Redesigning a nanobody against a DUF3006 family protein

The target is a DUF3006 family protein from Adlercreutzia, or possibly one domain of it: MVLWGNIHGMDETNIIRDTLLEELERNERSQVIYAREIAVLPRGSVTVRMRAGHPYCYLKFREGDKVITQYVGPEEKVGDELRGNVERRRSLQDVLKRLRREHAFIEKALGRKHEA

The starting binder is a nanobody, numbered straight along its chain rather than by an antibody scheme: QVQLVESGGGSVQAGGSLRLSCAASGNTSSINTMGWFRQGPGKEREGVASINLRYNLTYYTDSVKGRFTISQDNAKNTIYLQMNSLKPEDTAMYFCAGASSDNIFNIGPKGFAYWGRGTQVTVSS

Here is the predicted structure of the unmutated complex.
């Protein structure tokens, strides 16, 4: 019986590397998808101010060292949707953080991160 | 091969609730996104809700947002659709679908490679 030599070691190393490269590409595409959705969602937190007995919704967020308060609309008209979208943005940000940690892990496994 | 099997359909009066299940079996490791689709009489199949199985992110069309909830049980390879406040216009054949993509926001049927046979939901006035 003729043995196949030492092909299996090199083939397995190439398969593992190719799998990690595929996973890296999927991760990068996912980061783009979720970052685009984050960019169109309202940032900050919702605050409500009473004016003449009526509630109005504002977004409050930090830009540099300033706190910005931006008018959105009447509570009855925009409040539920605004709060839902703010929470959605936060959820997507948490996933994006996880994707970035996974990206760094895959890069380390490929031997890339410390070469720059 | 991947097999998706829906269950939990039936008839209910408007305002009622139903819970659909979809069990996935076979070589499911390539499925990253699952979704529910529906097709009413004489209508095209439309996406209803989707879930990313790895990150538990969910997406809903406007017509069901706030009324329907998609969820998963990873141990059972199963997703669910809890349908509350049902309306007659929710009457349709409901299909479970799977995709290799992570993109939950594009819920057109062309993005999904695996399909169940469907379960009927009928909502009477």
């Amino acid at each position: 019986m003729v043995l196949w030599g030492n092909i299996h070691g090199m083939d397995e190393t190439n398969i593992i590397r190719d799998t990690l490269l595929e996973e890296l590409e999927r991760n990068e595409r996912s980061q783009v998808i979720y970052a685009r959705e984050i960019a169109v969602l309202p940032r900050g937190s919702v605050t409500v101010r009473m004016r003449a007995g009526h509630p109005y919704c504002y977004l409050k967020f930090r830009e540099g060292d300033k706190v910005i308060t931006q008018y959105v609309g009447p509570e009855e008209k925009v409040g539920d949707e605004l709060r839902g979208n703010v929470e959605r943005r936060r959820s997507l940000q948490d996933v994006l953080k996880r994707l970035r940690r996974e990206h760094a892990f895959i890069e380390k496994a490929l031997g890339r991160k410390h070469e720059a | 091969q991947v097999q998706l099997v829906e269950s939990g359909g039936g008839s209910v009066q408007a305002g009622g609730s139903l819970r659909l299940s979809c069990a996935a079996s076979g070589n499911t490791s390539s499925i990253n996104t699952m979704g529910w689709f529906r097709q009413g009489p004489g209508k095209e199949r439309e996406g209803v809700a989707s879930i990313n199985l790895r990150y538990n992110l969910t997406y809903y069309t406007d017509s069901v947002k706030g009324r329907f909830t998609i969820s998963q049980d990873n141990a059972k390879n199963t997703i669910y659709l809890q349908m509350n406040s049902l309306k007659p216009e929710d009457t349709a054949m409901y299909f479970c679908a799977g995709a290799s993509s992570d993109n939950i926001f594009n819920i057109g049927p062309k993005g999904f490679a695996y399909w169940g046979r469907g379960t009927q939901v009928t909502v009477s006035s």

All the structures and binding effects here are computed estimates, and it would take experiments to confirm them.

Would T33S and I104P together be a gain or a loss for binding to the target? A large predicted loss, so the starting nanobody remains the template, the best design so far and the one the next swaps are made on. The binder's T33, in the CDR1 loop, has no steady contact with the target, while its I104, in CDR3, only grazes the target's R88. After the swaps, the nanobody can't be placed on the target with confidence. Such slight contacts don't explain the drop. Proline restricts the backbone and might distort CDR3, but neither swap is tested alone.

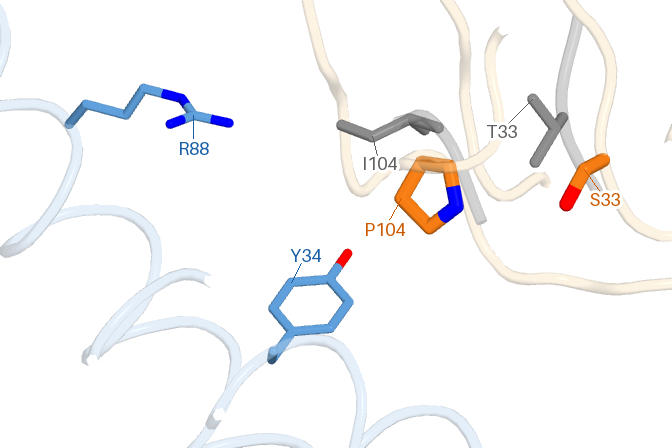
The I104P and T33S design near the target's Y34 and R88, with old side chains in gray, new ones in orange and target residues in blue. Only one of the repeated predictions is pictured each time, with dashes for its possible hydrogen bonds; the description keeps to bonds found in a majority of the models.

Is L57V likely to make the binder stickier toward the target? No, it is predicted to be less sticky, and the template stays. The binder's L57, in CDR2, rests against the target's Y34, L92 and V95, a hydrophobic patch spanning two helices. With valine, no dependable binding position emerges. Valine is also greasy but is a carbon shorter, so this template may rely on leucine's reach.

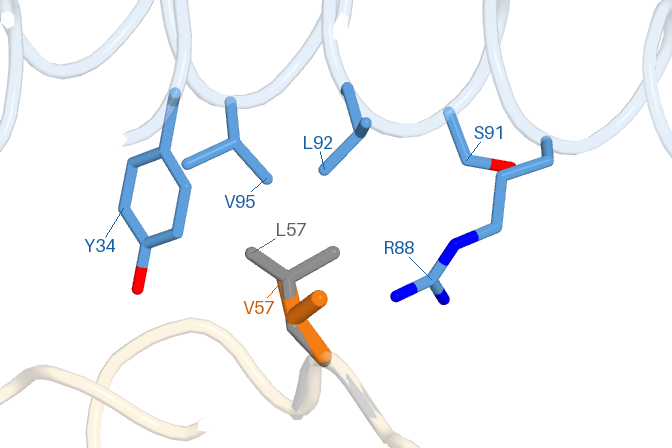
L57V laid onto the template's pose, beside the target's Y34, L92 and V95.

Does D102Y weaken binding? Yes, the prediction is much weaker. The binder's D102, in CDR3, lies against the target's R26, hydrogen bonds to S30 and makes a backbone hydrogen bond with Y34. With tyrosine there, the arrangement of the complex becomes uncertain. A large neutral ring is probably a poor substitute for a small acid held among polar partners.

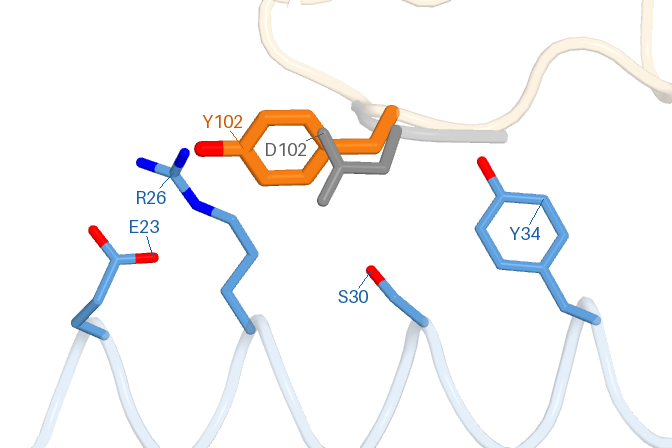
D102Y laid onto the template's pose, with the target's R26, S30 and Y34.

Would D102R with F105R be a gain or a loss? A heavy predicted loss. Besides removing the aspartate, this design replaces the binder's F105, a CDR3 ring that sits against the target's I33, Y34 and E37, and it finds no convincing fit. One arginine would bring positive charge toward the target's R26, and the other would put a charge on a partly hydrophobic surface. Either could hurt, even with the acidic E37 nearby.

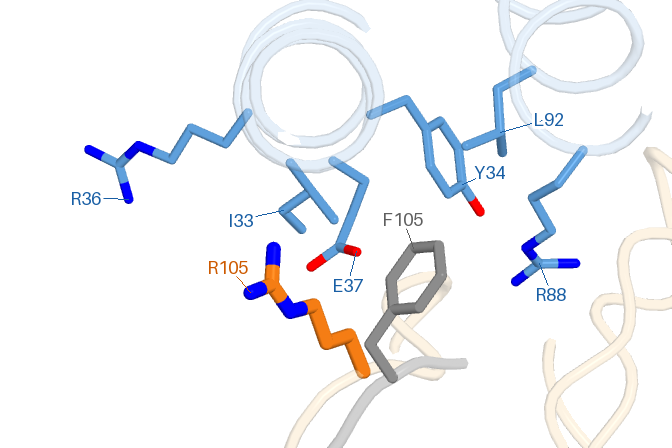
F105R laid onto the template's pose, facing the target's I33, Y34 and E37.

Is Y55E likely to make the binder stickier? No, it is expected to be far less sticky. The binder's Y55, in CDR2, lies along the target's V95, R98, L99 and E102, and hydrogen bonds to that glutamate. The swap leaves the binding position unresolved. An acid might seem a good partner for R98, but it gives up the ring's broad nonpolar face and brings a like charge toward the target's E102.

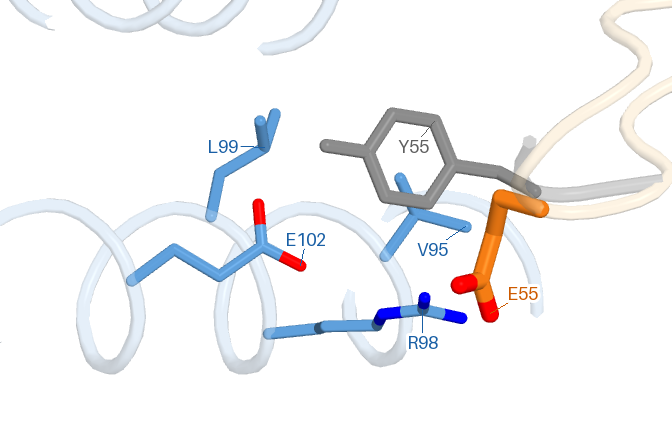
Y55E laid onto the template's pose, with the target's V95, R98, L99 and E102.

Does Y55I weaken binding? Yes, sharply, according to the prediction. Isoleucine keeps the binder's position 55 hydrophobic, yet again the nanobody has no clear place on the target. Greasiness alone seems insufficient. A short, branched side chain probably can't cover the target's helix from V95 to L99 the way a flat ring does.

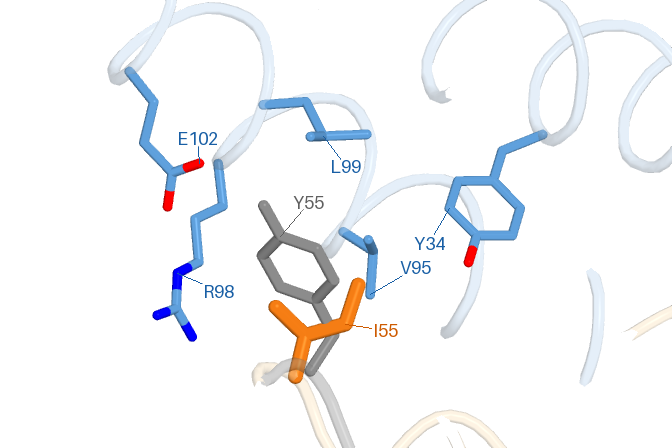
Y55I laid onto the template's pose, near the target's V95, R98, L99 and E102.

Would N52G be a gain or a loss? Neither one: predicted binding is about the same, so the template keeps its asparagine. The binder's N52, in CDR2, hydrogen bonds to the target's Y34, and glycine makes no lasting contact in its place. That bond appears dispensable, perhaps because water can satisfy the same groups nearly as well.

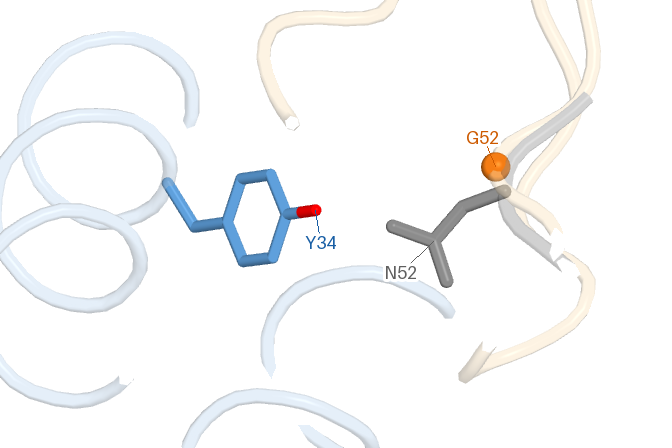
N52G beside the target's Y34.

Are N32S and L57F likely to make the binder stickier? No, the pair is predicted to be much less sticky. In the template, the binder's N32 in CDR1 leans on the target's R26, and L57 occupies the patch of Y34, L92 and V95. No reliable complex emerges with both changed. Phenylalanine may be too bulky for that patch, or serine too short to reach R26, and this design can't separate the two.

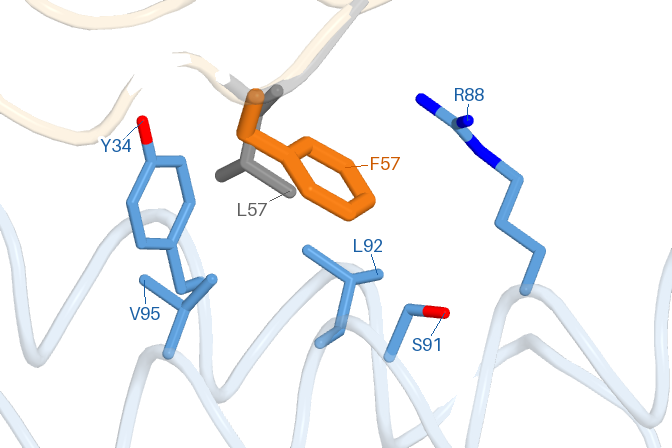
L57F with the target's Y34, R88, L92 and V95.

Does N56S weaken binding? No, predicted binding looks unaffected, and the swap is not kept. The binder's position 56 lies in CDR2 between Y55 and L57, but neither asparagine nor serine holds a contact with the target. Trading one small polar side chain for another there apparently matters little.

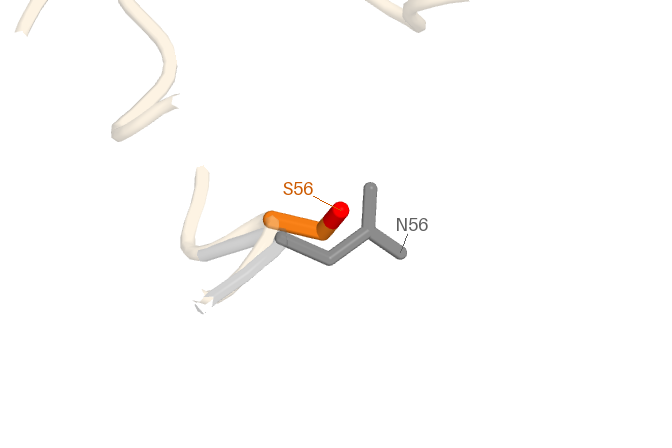
N56S, with no target residue close enough to draw.

Would D102N be a gain or a loss? A large loss in predicted binding. Asparagine is almost the same shape as aspartate and can still hydrogen bond, yet the binder's hold on the target's R26, S30 and Y34 can no longer be modelled with confidence. This is a cleaner test than tyrosine, because size hardly changes. It suggests that the acid itself matters, for its negative charge near R26 or its strength as a hydrogen bond acceptor.

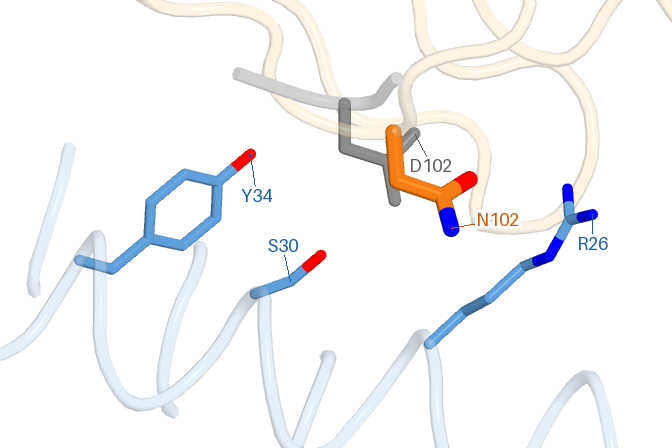
D102N with the target's R26, S30 and Y34.

Is N52K likely to make the binder stickier? No, the forecast is far less sticky. With lysine replacing the asparagine that bonds to the target's Y34, the nanobody lacks a well-defined docking position. Glycine was tolerated here, so losing that bond is unlikely to be the cause. More plausibly, a long, charged side chain doesn't fit the space beside Y34.

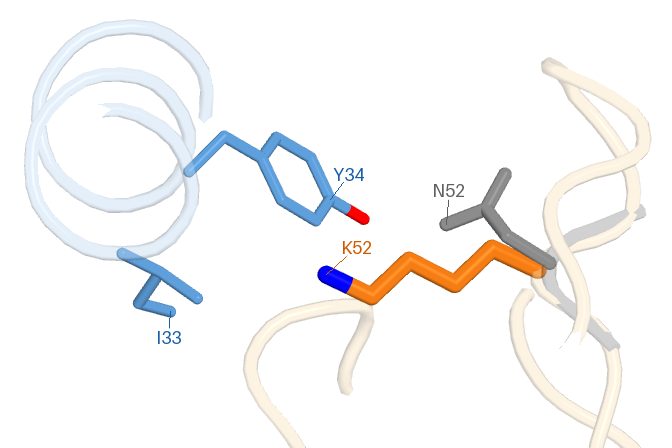
N52K laid onto the template's pose, next to the target's I33 and Y34.

Do L57W and I104L weaken binding? Yes, by a wide margin in the prediction. The binder's L57 contacts with the target's Y34, L92 and V95, and I104's light touch on R88, give way to an uncertain complex. Tryptophan could crowd the hydrophobic patch, which would agree with the design containing L57F. Both rings arrive with a second swap, though, so crowding remains an inference.

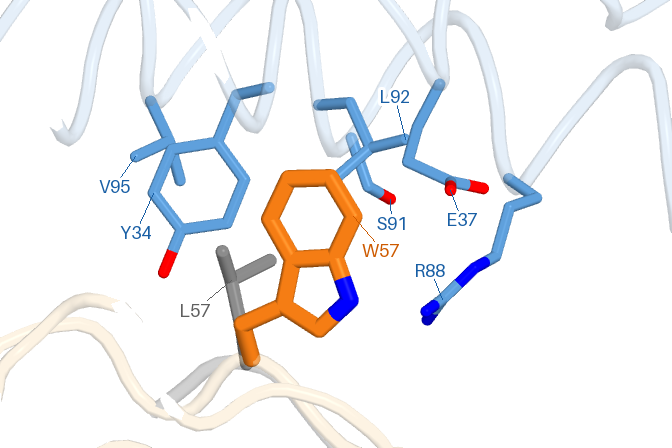
L57W laid onto the template's pose, among the target's Y34, R88, L92 and V95.

Would F105G be a gain or a loss? A predicted loss, though a smaller one than the last. Glycine removes the whole side chain that covers the target's I33, Y34 and E37, and the binder's placement becomes doubtful. The ring's buried surface probably helps anchor CDR3, and glycine may loosen the loop as well.

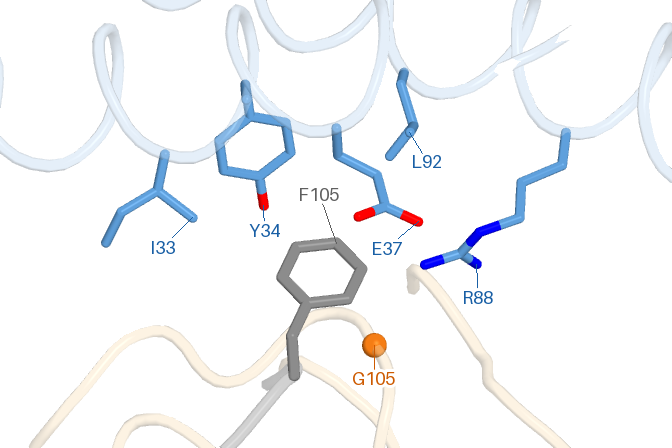
F105G opposite the target's I33, Y34 and E37.

Is R54K likely to make the binder stickier? No, predicted binding is essentially unchanged, and arginine stays. The binder's R54, in CDR2, forms a salt bridge with the target's E23 but also sits near the like charge of R26. Lysine keeps up neither interaction, and the nanobody shifts. The binder's Y55 trades the target's R98 and L99 for S91 and D94, L57 picks up R88, and N52 loses its bond to Y34. These changes may roughly cancel.

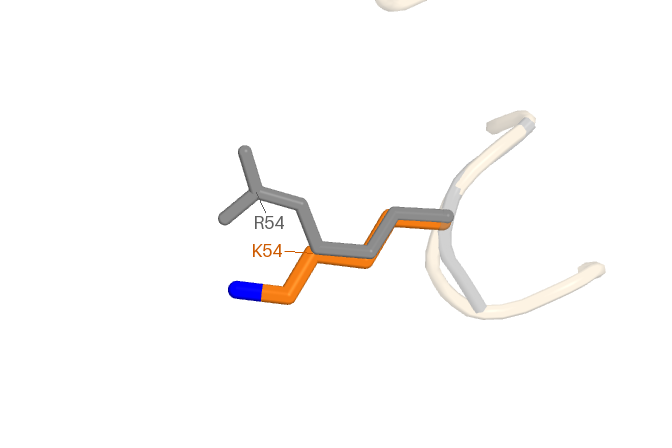
R54K, with the old binder laid onto the new pose and no target residue close enough to draw.

Does S101D weaken binding? No, it strengthens predicted binding, and this design becomes the template. The binder's position 101, in CDR3, has no steady target contact as either serine or aspartate, so the contacts don't explain the gain. The extra negative charge might suit a target face that carries several arginines, or it might steady the loop next to D102.

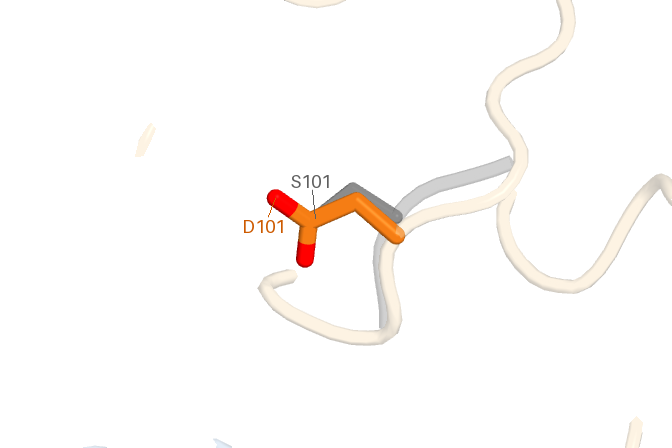
S101D, with no target residue near enough to be shown.

Would Y55F and S100Y be a gain or a loss on this new template? A predicted gain, and both are carried forward alongside S101D. The binder's F55 gives up tyrosine's contact and hydrogen bond with the target's E102, but still covers V95, R98 and L99. Set beside the glutamate and isoleucine results, this suggests the ring matters more than its hydroxyl.

In CDR3, the binder's S100 only brushed the target's R26, whereas Y100 lies against it and hydrogen bonds to E23. The binder's D102 now meets R26 in a salt bridge rather than simply resting on it, and R54 loses its salt bridge to E23. The new tyrosine contacts are a tempting explanation, but the gain belongs to the pair.

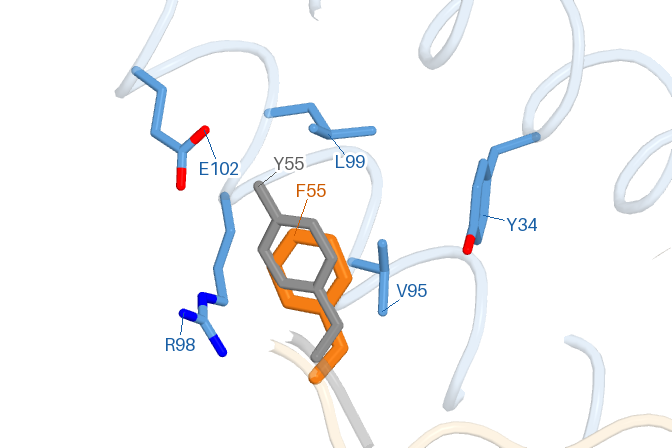
Y55F with the target's V95, R98, L99 and E102.

Is L57V likely to make this template stickier? Yes, it is predicted to be stickier, and valine joins the template. Just before the swap, the binder's L57 touches the target's Y34 and L92 but no longer V95. Valine gives up those contacts and settles against V95. The same swap was a predicted loss in the starting nanobody, so valine is not simply the better residue. The intervening swaps may have changed how CDR2 sits, or supplied enough grip elsewhere for a shorter side chain to work.

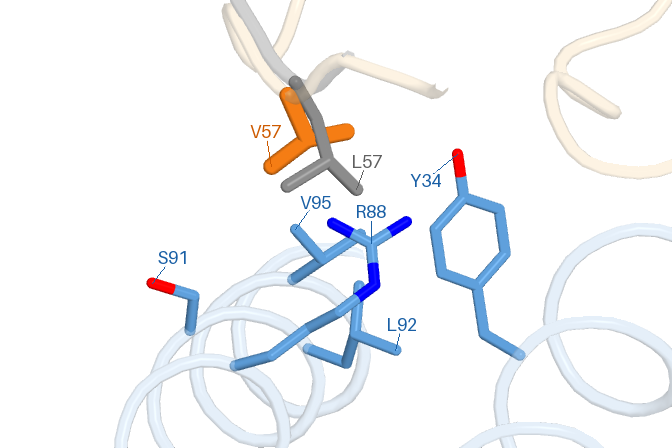
L57V in the updated template, with the target's Y34, L92 and V95.

Do T58D and F105Y weaken binding? Yes, the computed drop is large, and neither is kept. The binder's T58, in CDR2, makes a backbone hydrogen bond with the target's R88, and F105 by now touches L92 as well as I33, Y34 and E37. The altered nanobody has no trustworthy placement. Tyrosine's hydroxyl may be hard to bury there, or aspartate may disturb the backbone at 58 despite the nearby arginine. The two effects can't be told apart.

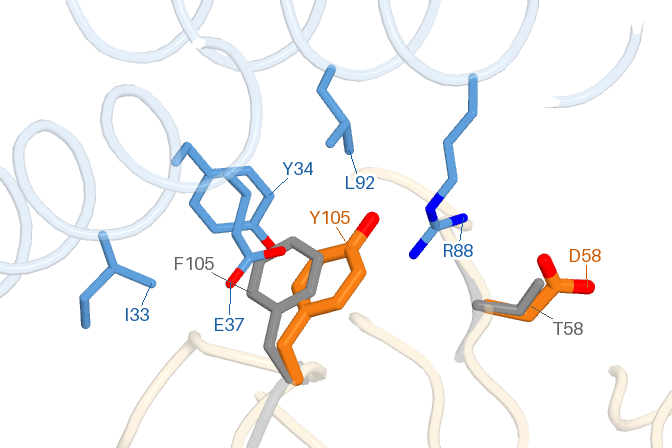
F105Y and T58D laid onto the template's pose, with the target's I33, Y34, E37, R88 and L92.

The best design overall carries Y55F, L57V, S100Y and S101D. Its predicted binding is far better than the starting nanobody's, and its interface is modelled with confidence: QVQLVESGGGSVQAGGSLRLSCAASGNTSSINTMGWFRQGPGKEREGVASINLRFNVTYYTDSVKGRFTISQDNAKNTIYLQMNSLKPEDTAMYFCAGAYDDNIFNIGPKGFAYWGRGTQVTVSS

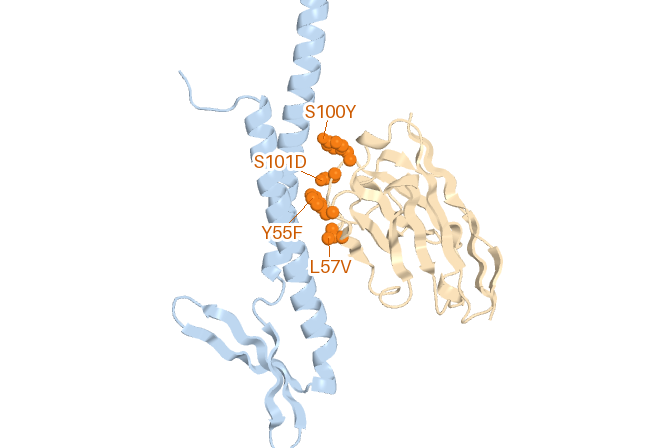
The final complex, with the target in pale blue, the binder in pale orange and the side chains that differ from the start as orange spheres.

So what does this target want from a binder? Along the target helix running from E23 to E37, the predictions favor a CDR3 that combines an acid with aromatic rings. The binder's D102 pairs with the target's R26 and hydrogen bonds to S30 and, through the backbone, Y34. The binder's F105 covers I33, Y34, E37 and the neighboring L92, while N103 also rests on I33. Tyrosine at binder position 100 reaches E23 and R26, though it was only tested alongside Y55F, and aspartate at 101 is favored without any steady contact.

On the other helix, the predictions favor an aromatic ring at binder position 55, over the target's V95, R98 and L99, and a modest aliphatic side chain at 57, leucine or valine depending on the rest of the binder. The binder's T58 keeps its backbone bond to R88, and R54 ends up paired with the target's E102. Position 52 tolerates glycine, 54 lysine and 56 serine.

The predictions argue against replacing the binder's acid at 102, even with asparagine, removing the ring at 55 or 105, or putting lysine at 52. Large rings at 57, proline at 104, and T58D with F105Y also look risky, although that evidence comes only from paired swaps.